Designing a minibinder against a Pseudomonas CdiI immunity protein

Our target is a CdiI immunity protein domain-containing protein from Pseudomonas. The site we are looking at is made of helices and neighboring loops, and it offers a mix of hydrophobic side chains, charged groups and exposed backbone.

Here is the target sequence: MKNNYPELFQFFGCYFHQDWMCESSEPDDVVNLFVSESVPQTIEAVKKEILVLLMMSFGEEELREFLMDEMPCNYCYWLDWESAEAWLNHILEILSSDNVDLDEC

And here is the starting design, a minibinder of 89 residues: MSLEEAKEETIRLLEENLNPEYVGEEIESWIRGLREAKTVKEFRRVLNLIYKLAYEAPDFPEVFLAPGARKELRRELDRVFREVKRAQQ

The predicted pose of the binder on its target:
């Protein structure tokens, strides 16, 4: 299963590693760091894999085990998010925000 | 469930599910973190560490937990967290 998501494996393993809370106080800071350090091709690859994962229609328990056991992701998203789907969509929103109209804010 | 009740319940759950041959300071450090947590956010950060025991990460074999305890710990932590969230509105 994780072999079908090599970019997510790298993303979660490198950024949500076992000591991520020593480097960042918030999970969104981790995602923003990934964006700041990555070329657009890598960001798009992660976005595509998140979209594929969401389209598979896994149940919440299956997604939770995938993220926690297979990647692995060291952030327990359910402490802050209603579901894996909700958190993954939030990540997609951050990864897509490079076109936000900052000049108008 | 109040934050203090959740902390106490989480400590009890850890102690009930420990590997009887446990040797090490990791659990003691987490219990200390639970006792020192003053906010739900601080509690959640320690919970994140504890939940990792309930999942078979390659670096955390059955060193800390009794055989078969992972599913039980997951269910009970989910209950505690739901109850503390309900109380915080």
């Amino acid at each position: 299963m994780k072999n079908n998501y090599p970019e997510l494996f790298q993303f979660f393993g490198c950024y949500f590693h076992q000591d991520w809370m020593c480097e960042s106080s918030e999970p969104d800071d981790v995602v923003n760091l990934f964006v700041s350090e990555s070329v657009p091709q890598t960001i798009e690859a992660v976005k595509k894999e998140i979209l594929v994962l969401l389209m598979m229609s896994f149940g919440e328990e299956e997604l939770r085990e995938f993220l926690m056991d297979e990647m692995p992701c060291n952030y327990c998203y359910w402490l802050d998010w209603e579901s894996a789907e909700a958190w993954l969509n939030h990540i997609l929103e951050i990864l897509s925000s490079d076109n936000v109209d900052l000049d108008e804010c | 469930m109040s934050l203090e009740e959740a902390k106490e319940e989480t400590i009890r759950l850890l102690e009930e599910n420990l590997n009887p041959e446990y040797v090490g300071e990791e659990i003691e450090s987490w219990i200390r973190g639970l006792r020192e947590a003053k906010t739900v956010k601080e509690f959640r950060r320690v919970l994140n560490l504890i939940y990792k025991l309930a999942y078979e990460a390659p670096d955390f074999p059955e060193v800390f937990l009794a055989p078969g305890a992972r599913k039980e710990l997951r269910r009970e932590l989910d209950r505690v967290f739901r109850e503390v969230k309900r109380a915080q509105q």

On the target, the site takes in Met21 and the loop after it, a helical stretch from Arg64 to Asp69, and a loop from Asn74 to Cys76 that leads into Trp78 and Leu79. The binder faces these with its third and fourth helices. Every structure and binding outcome here is a computer prediction, with nothing measured in the lab. In each round, one mutation is made in the best binder so far, the incumbent, and judged against it.

We begin in the binder's third helix with Tyr51 to Gln, and predicted binding is far weaker. The tyrosine rests against the target's Cys76, Trp78 and Leu79, whereas the glutamine variant cannot be placed reliably on the target. A flexible, polar side chain is probably a poor substitute for a broad ring on this hydrophobic patch. The starting design stays.

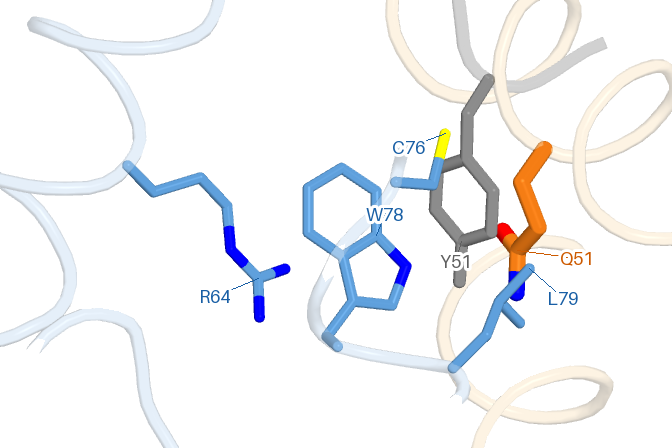
Tyr51 to Gln, with the old side chain in gray, the new one in orange, and the target's Arg64, Cys76, Trp78 and Leu79 in blue. These views use one predicted model apiece and draw its polar contacts as dashes; the description keeps to bonds found in a majority of the models.

Next door, Lys52 to Asn gives much higher predicted affinity. The lysine makes a hydrogen bond to the target's Asn74; the asparagine bonds to that residue's backbone and also nestles against it. A short amide has less flexibility to lose on binding, which may suit a close approach to the loop. This variant becomes the incumbent.

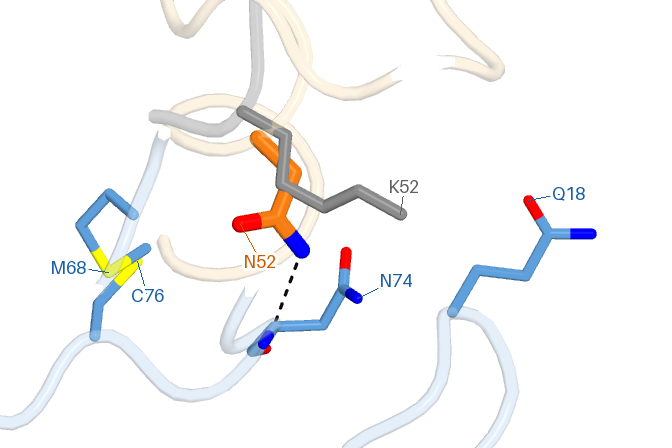
Lys52 to Asn, with the target's Gln18, Met68, Asn74 and Cys76.

Round three is Asn48 to Trp, and predicted affinity is far lower. The asparagine sits among the target's Met21, Tyr75 and Cys76, hydrogen-bonding to the backbone of Asn74 and Cys76. With tryptophan, no trustworthy complex emerges. Its bulky ring presumably cannot reproduce the fit of a small amide, which both donates and accepts hydrogen bonds.

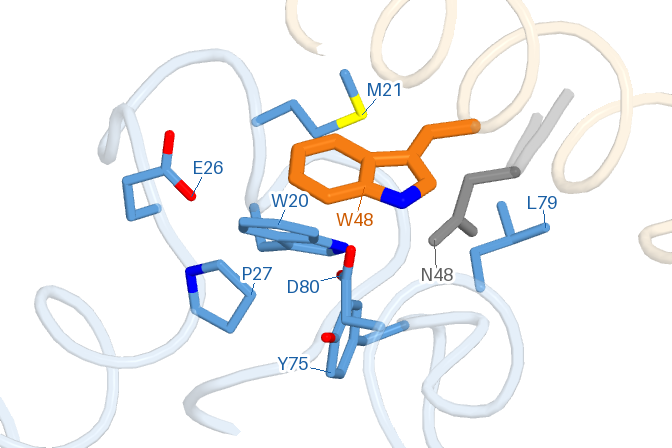
Asn48 to Trp, among target residues including Trp20, Met21, Tyr75 and Leu79.

Over in the fourth helix, Phe81 to Arg makes predicted binding much weaker. The phenylalanine lies against the target's Leu79, and the arginine variant has no dependable binding position. The likely problem is a charge placed where one nonpolar surface covers another.

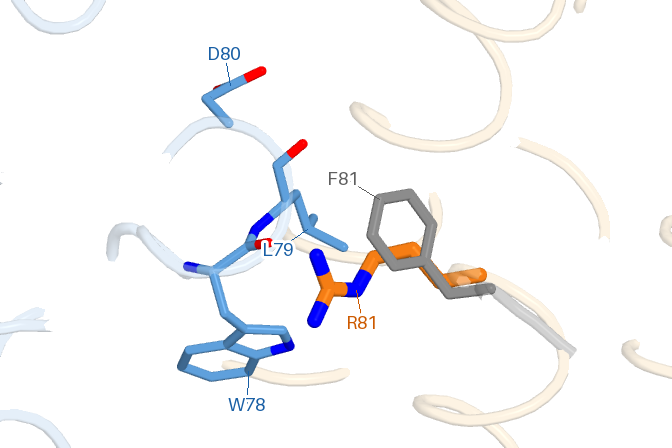
Phe81 to Arg, laid onto the earlier design's pose beside the target's Trp78, Leu79 and Asp80.

Now take Asn52 to Tyr. Predicted affinity falls a long way. The incumbent's asparagine holds the backbone of the target's Asn74, while tyrosine leaves the whole arrangement uncertain. Tyrosine can form hydrogen bonds too, but its hydroxyl sits beyond a rigid ring. Taken with the lysine, this suggests that a short reach matters here.

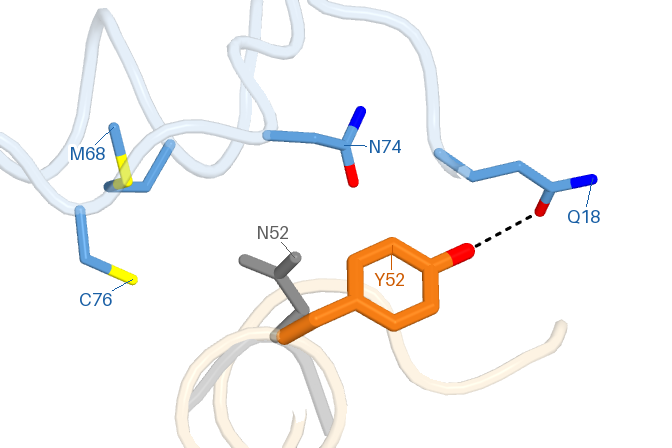
Asn52 to Tyr, shown with Gln18, Met68, Asn74 and Cys76 of the target.

With Arg45 to Gln, in the third helix, predicted binding is weaker. Arginine lies along the target's Met21 and hydrogen-bonds to the backbone of Met21 and Ser25. Glutamine only grazes Met21, and seems too short to do both jobs. We keep the arginine.

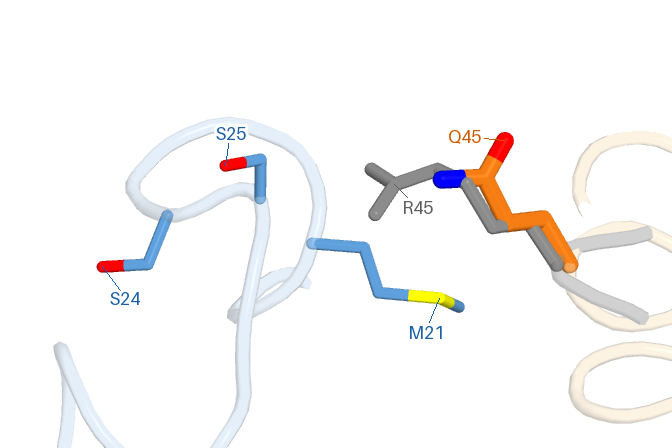
Arg45 to Gln, near the target's Met21, Ser24 and Ser25.

Round seven, Tyr51 to Met, brings much lower predicted affinity. In the incumbent, the tyrosine presses on the target's Cys76 and Trp78 and makes a hydrogen bond to Trp78. The methionine variant yields no convincing complex, so hydrophobic character alone appears insufficient. The ring, the hydroxyl or both may be needed.

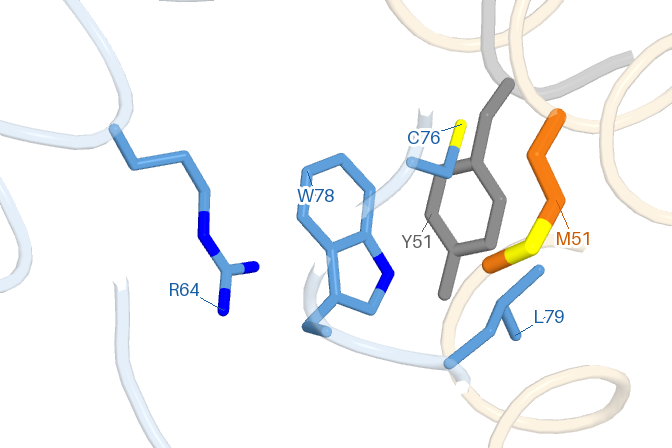
Tyr51 to Met, with the target's Arg64, Cys76, Trp78 and Leu79.

The next mutation is Asn48 to Val, for which predicted binding is far weaker. There is no reliable structure to inspect, but the chemistry offers a clue. Valine is near asparagine in size, yet its side chain cannot hydrogen-bond to the backbone of the target's Asn74 and Cys76. Being small is apparently not enough.

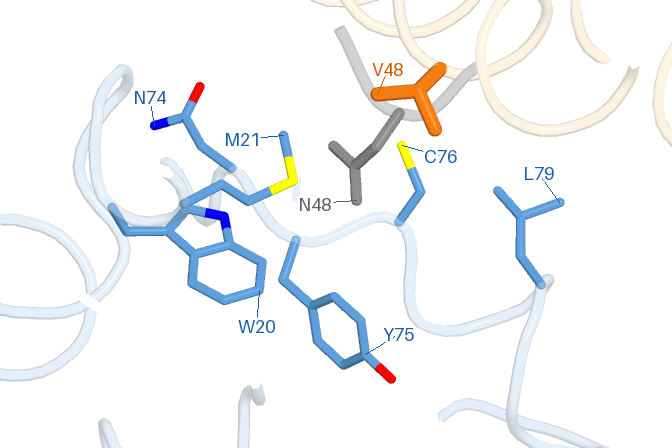
Asn48 to Val, beside the target's Met21, Asn74, Tyr75 and Cys76.

One helical turn earlier, Arg44 to Phe raises predicted affinity. The incumbent's arginine forms a salt bridge with the target's Asp80, and phenylalanine exchanges that for packing against the target's Leu79. The binder's Phe81 also gains contact with the target's Trp78. Covering a hydrophobic side chain may be worth more here than an ion pair that competes with water. We carry Phe44 forward.

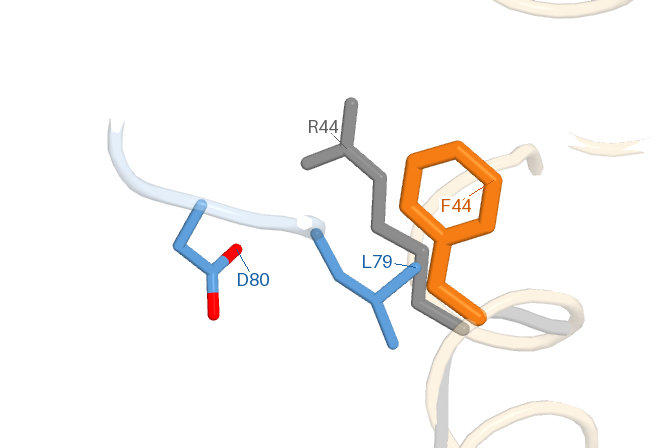
Arg44 to Phe, with the target's Leu79 and Asp80.

In round ten we have Asn48 to Gln, and weaker predicted binding. Glutamine still touches the target's Met21 and Cys76 and bonds to the Cys76 backbone, but it loses Tyr75 and the backbone bond to Asn74. Nearby, the binder's Lys41 parts from the target's Glu26, and the binder's Arg45 lets go of Met21. The extra methylene plausibly disturbs how the helix sits.

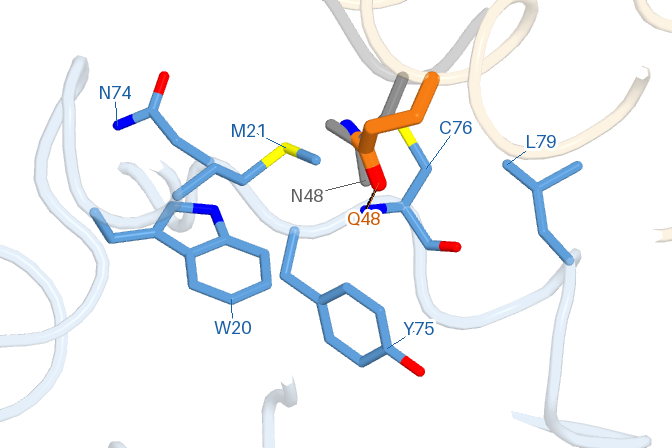
Asn48 to Gln, with target residues including Met21, Asn74, Tyr75 and Cys76.

Phe81 to Leu leaves predicted affinity essentially unchanged. Phenylalanine contacts the target's Trp78 and Leu79; leucine keeps only Leu79, while the binder's Lys85 picks up hydrogen bonds to the backbone of both. These changes may offset each other, and the position seems to accept another hydrophobic residue far more readily than arginine. The incumbent keeps Phe81.

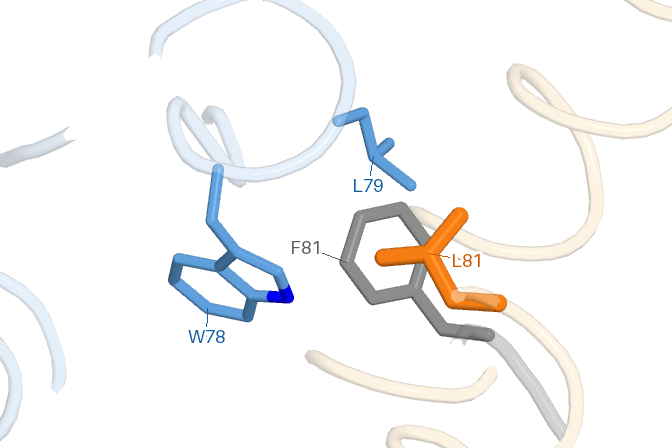
Phe81 to Leu, next to the target's Trp78 and Leu79.

Then comes Asn48 to Tyr, with far lower predicted affinity. Where asparagine tucks against the target's loop and bonds to the backbone of Asn74 and Cys76, tyrosine gives no credible bound arrangement. As with tryptophan, a large ring probably cannot fit while satisfying that backbone.

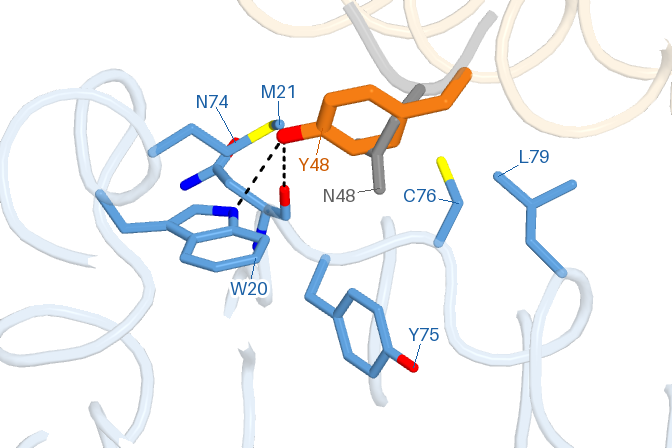
Asn48 to Tyr, shown with the target's Met21 and its Asn74 to Cys76 loop.

Back on the fourth helix, Arg74 to Ile makes predicted binding stronger. The arginine's salt bridge to the target's Glu65 disappears, and isoleucine merely brushes the target's Arg64, so its own contacts do not explain the gain. The binder's Arg70, however, now pairs with the target's Asp69, and the benefit may be indirect. Ile74 joins the incumbent.

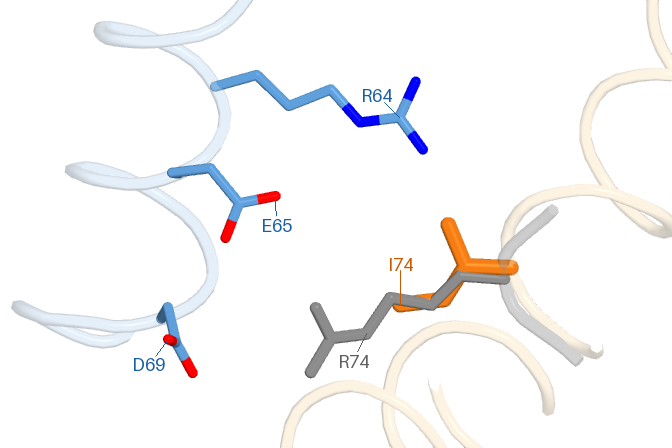
Arg74 to Ile, with the target's Arg64, Glu65 and Asp69.

Round fourteen repeats Asn48 to Gln on this new incumbent, and predicted affinity is lower. This time glutamine keeps the backbone bonds to the target's Asn74 and Cys76. It loses contact with the target's Leu79, which the binder's Leu47 now touches. The binder's Lys41 again loses the target's Glu26, and the binder's Asn52 stops packing against Asn74. It looks as though accommodating the longer amide costs its neighbors.

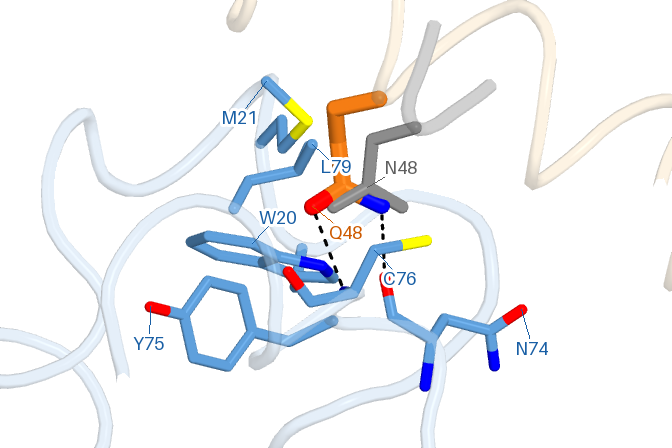
Asn48 to Gln, among the target's Met21, Asn74, Tyr75, Cys76 and Leu79.

Asp78 to Arg reverses a charge on the binder's fourth helix, and predicted binding is much weaker. The aspartate forms a salt bridge with the target's Arg64. The variant cannot be positioned with any confidence, but repulsion between the facing arginines is a reasonable explanation.

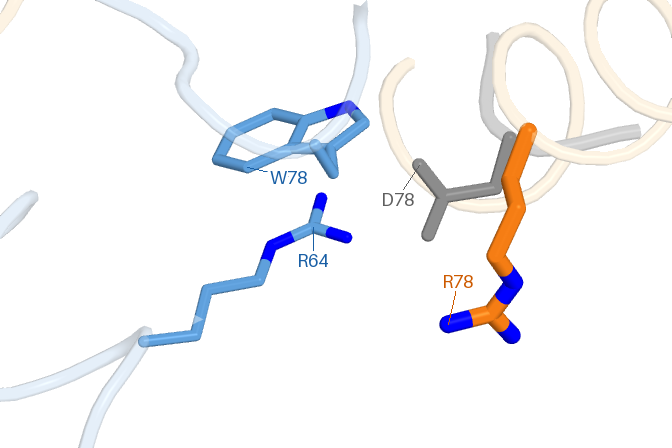
Asp78 to Arg, laid onto the earlier design's pose with the target's Arg64 and Trp78.

Toward the end of the third helix, Pro58 to Lys gives higher predicted affinity. Proline hardly reaches the target's Asp69, whereas lysine forms a salt bridge with it. The long, positive side chain seems well matched to this acidic spot, and removing a proline may also ease the helix. This is our new incumbent.

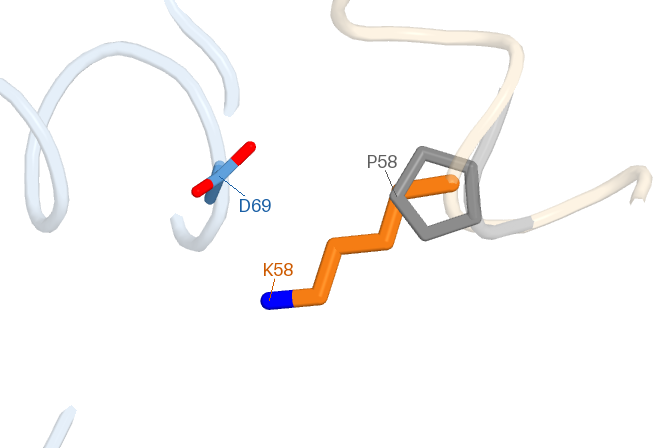
Pro58 to Lys, with the target's Asp69.

For Asn48 to Thr, predicted binding is far weaker. Threonine still meets the target's Met21 and Cys76, but the contacts with Tyr75 and Leu79 are gone, as are the backbone bonds to Asn74 and Cys76. The binder's Lys58 also touches the target's Asp69 without forming its salt bridge. A hydroxyl on a short, branched side chain apparently cannot stand in for the amide.

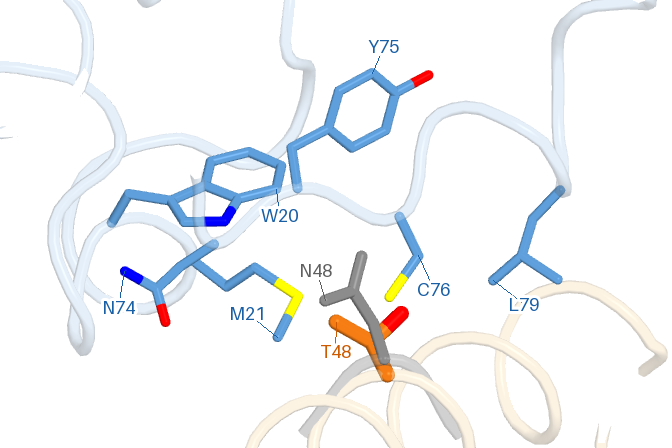
Asn48 to Thr, beside Met21, Asn74, Tyr75, Cys76 and Leu79 of the target.

Round eighteen is Tyr51 to Arg, and predicted affinity drops sharply. Tyrosine packs against the target's Cys76 and Trp78 and hydrogen-bonds to the latter; with arginine, the binder's placement is unresolved. Arginine can stack on tryptophan in other settings, but here its charge and flexibility probably count against it.

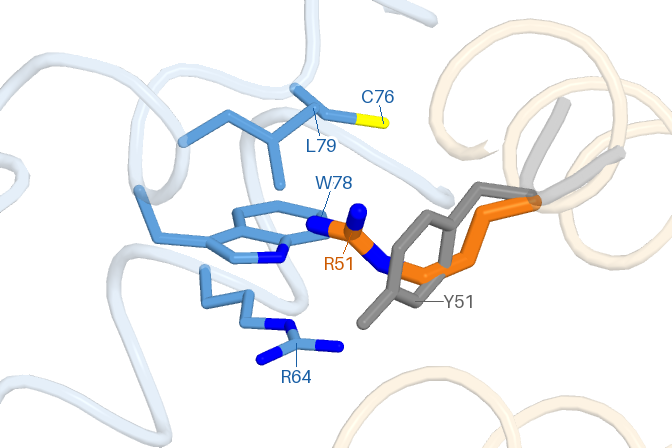
Tyr51 to Arg, laid onto the earlier design's pose near the target's Arg64, Cys76, Trp78 and Leu79.

At the same position, Tyr51 to Val gives much weaker predicted binding. Valine still touches the target's Cys76 and Trp78, but without the hydrogen bond to Trp78. The binder's Arg45 also loses its bond to the target's Ser25 backbone, and the binder's Tyr55 its bond to the target's Arg64. The tyrosine at 51 may therefore help seat the whole helix, and it stays.

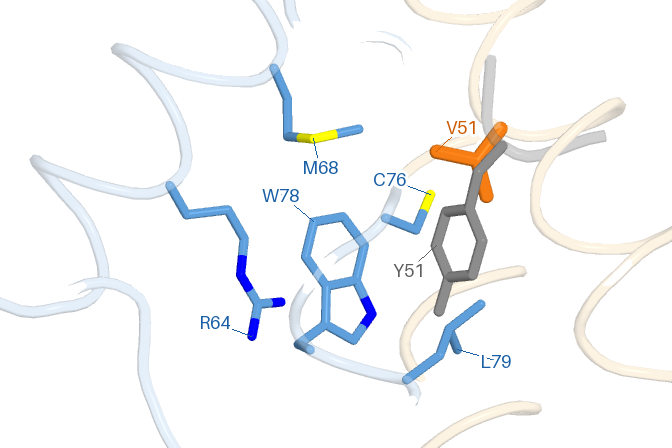
Tyr51 to Val, with the target's Arg64, Met68, Cys76, Trp78 and Leu79.

The best design overall, then, is the incumbent from round sixteen. It carries Lys52 to Asn, Arg44 to Phe, Arg74 to Ile and Pro58 to Lys. Its predicted binding is far stronger than that of the starting design, and its interface is modelled with confidence.

Here is its sequence: MSLEEAKEETIRLLEENLNPEYVGEEIESWIRGLREAKTVKEFFRVLNLIYNLAYEAKDFPEVFLAPGARKELIRELDRVFREVKRAQQ

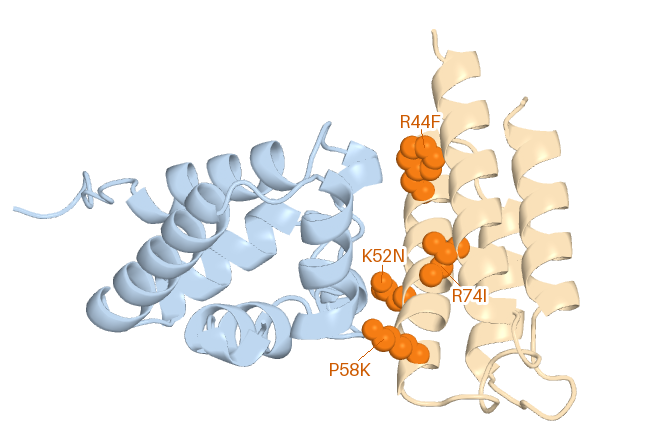
The whole final complex, with the target in pale blue, the binder in pale orange, and the side chains that differ from the start as orange spheres.

So what does this target want from a binder? At the center, the predictions favor short amides at binder positions 48 and 52, bonding to the backbone of the target's Asn74 to Cys76 loop, and a tyrosine at 51 against the target's Cys76 and Trp78. Every replacement tried for Asn48 or Tyr51 lowers predicted affinity, even the conservative step from asparagine to glutamine.

Around that center, they favor hydrophobic cover for the target's Leu79, with phenylalanine at binder position 44 and phenylalanine or leucine at 81. The binder's Arg45 supplies the reach to lie along the target's Met21 and bond to the nearby backbone. The binder's Leu49 also meets Met21, and its Tyr55 meets the target's Arg64, Met68, Asp69 and Trp78, though neither position is varied here.

Farther out, the favored design matches charges: the binder's Asp78 with the target's Arg64, its Lys58 and Arg70 with the target's Asp69, and its Lys41 with the target's Glu26. Not every salt bridge is worth keeping, since predicted binding strengthens when the binder's Arg44 and Arg74 give way to phenylalanine and isoleucine. What the predictions advise against in the binder is a bulky ring at 48 or 52, a longer or branched side chain at 48, giving up the tyrosine at 51, shortening 45 to glutamine, and putting arginine at 78 or 81.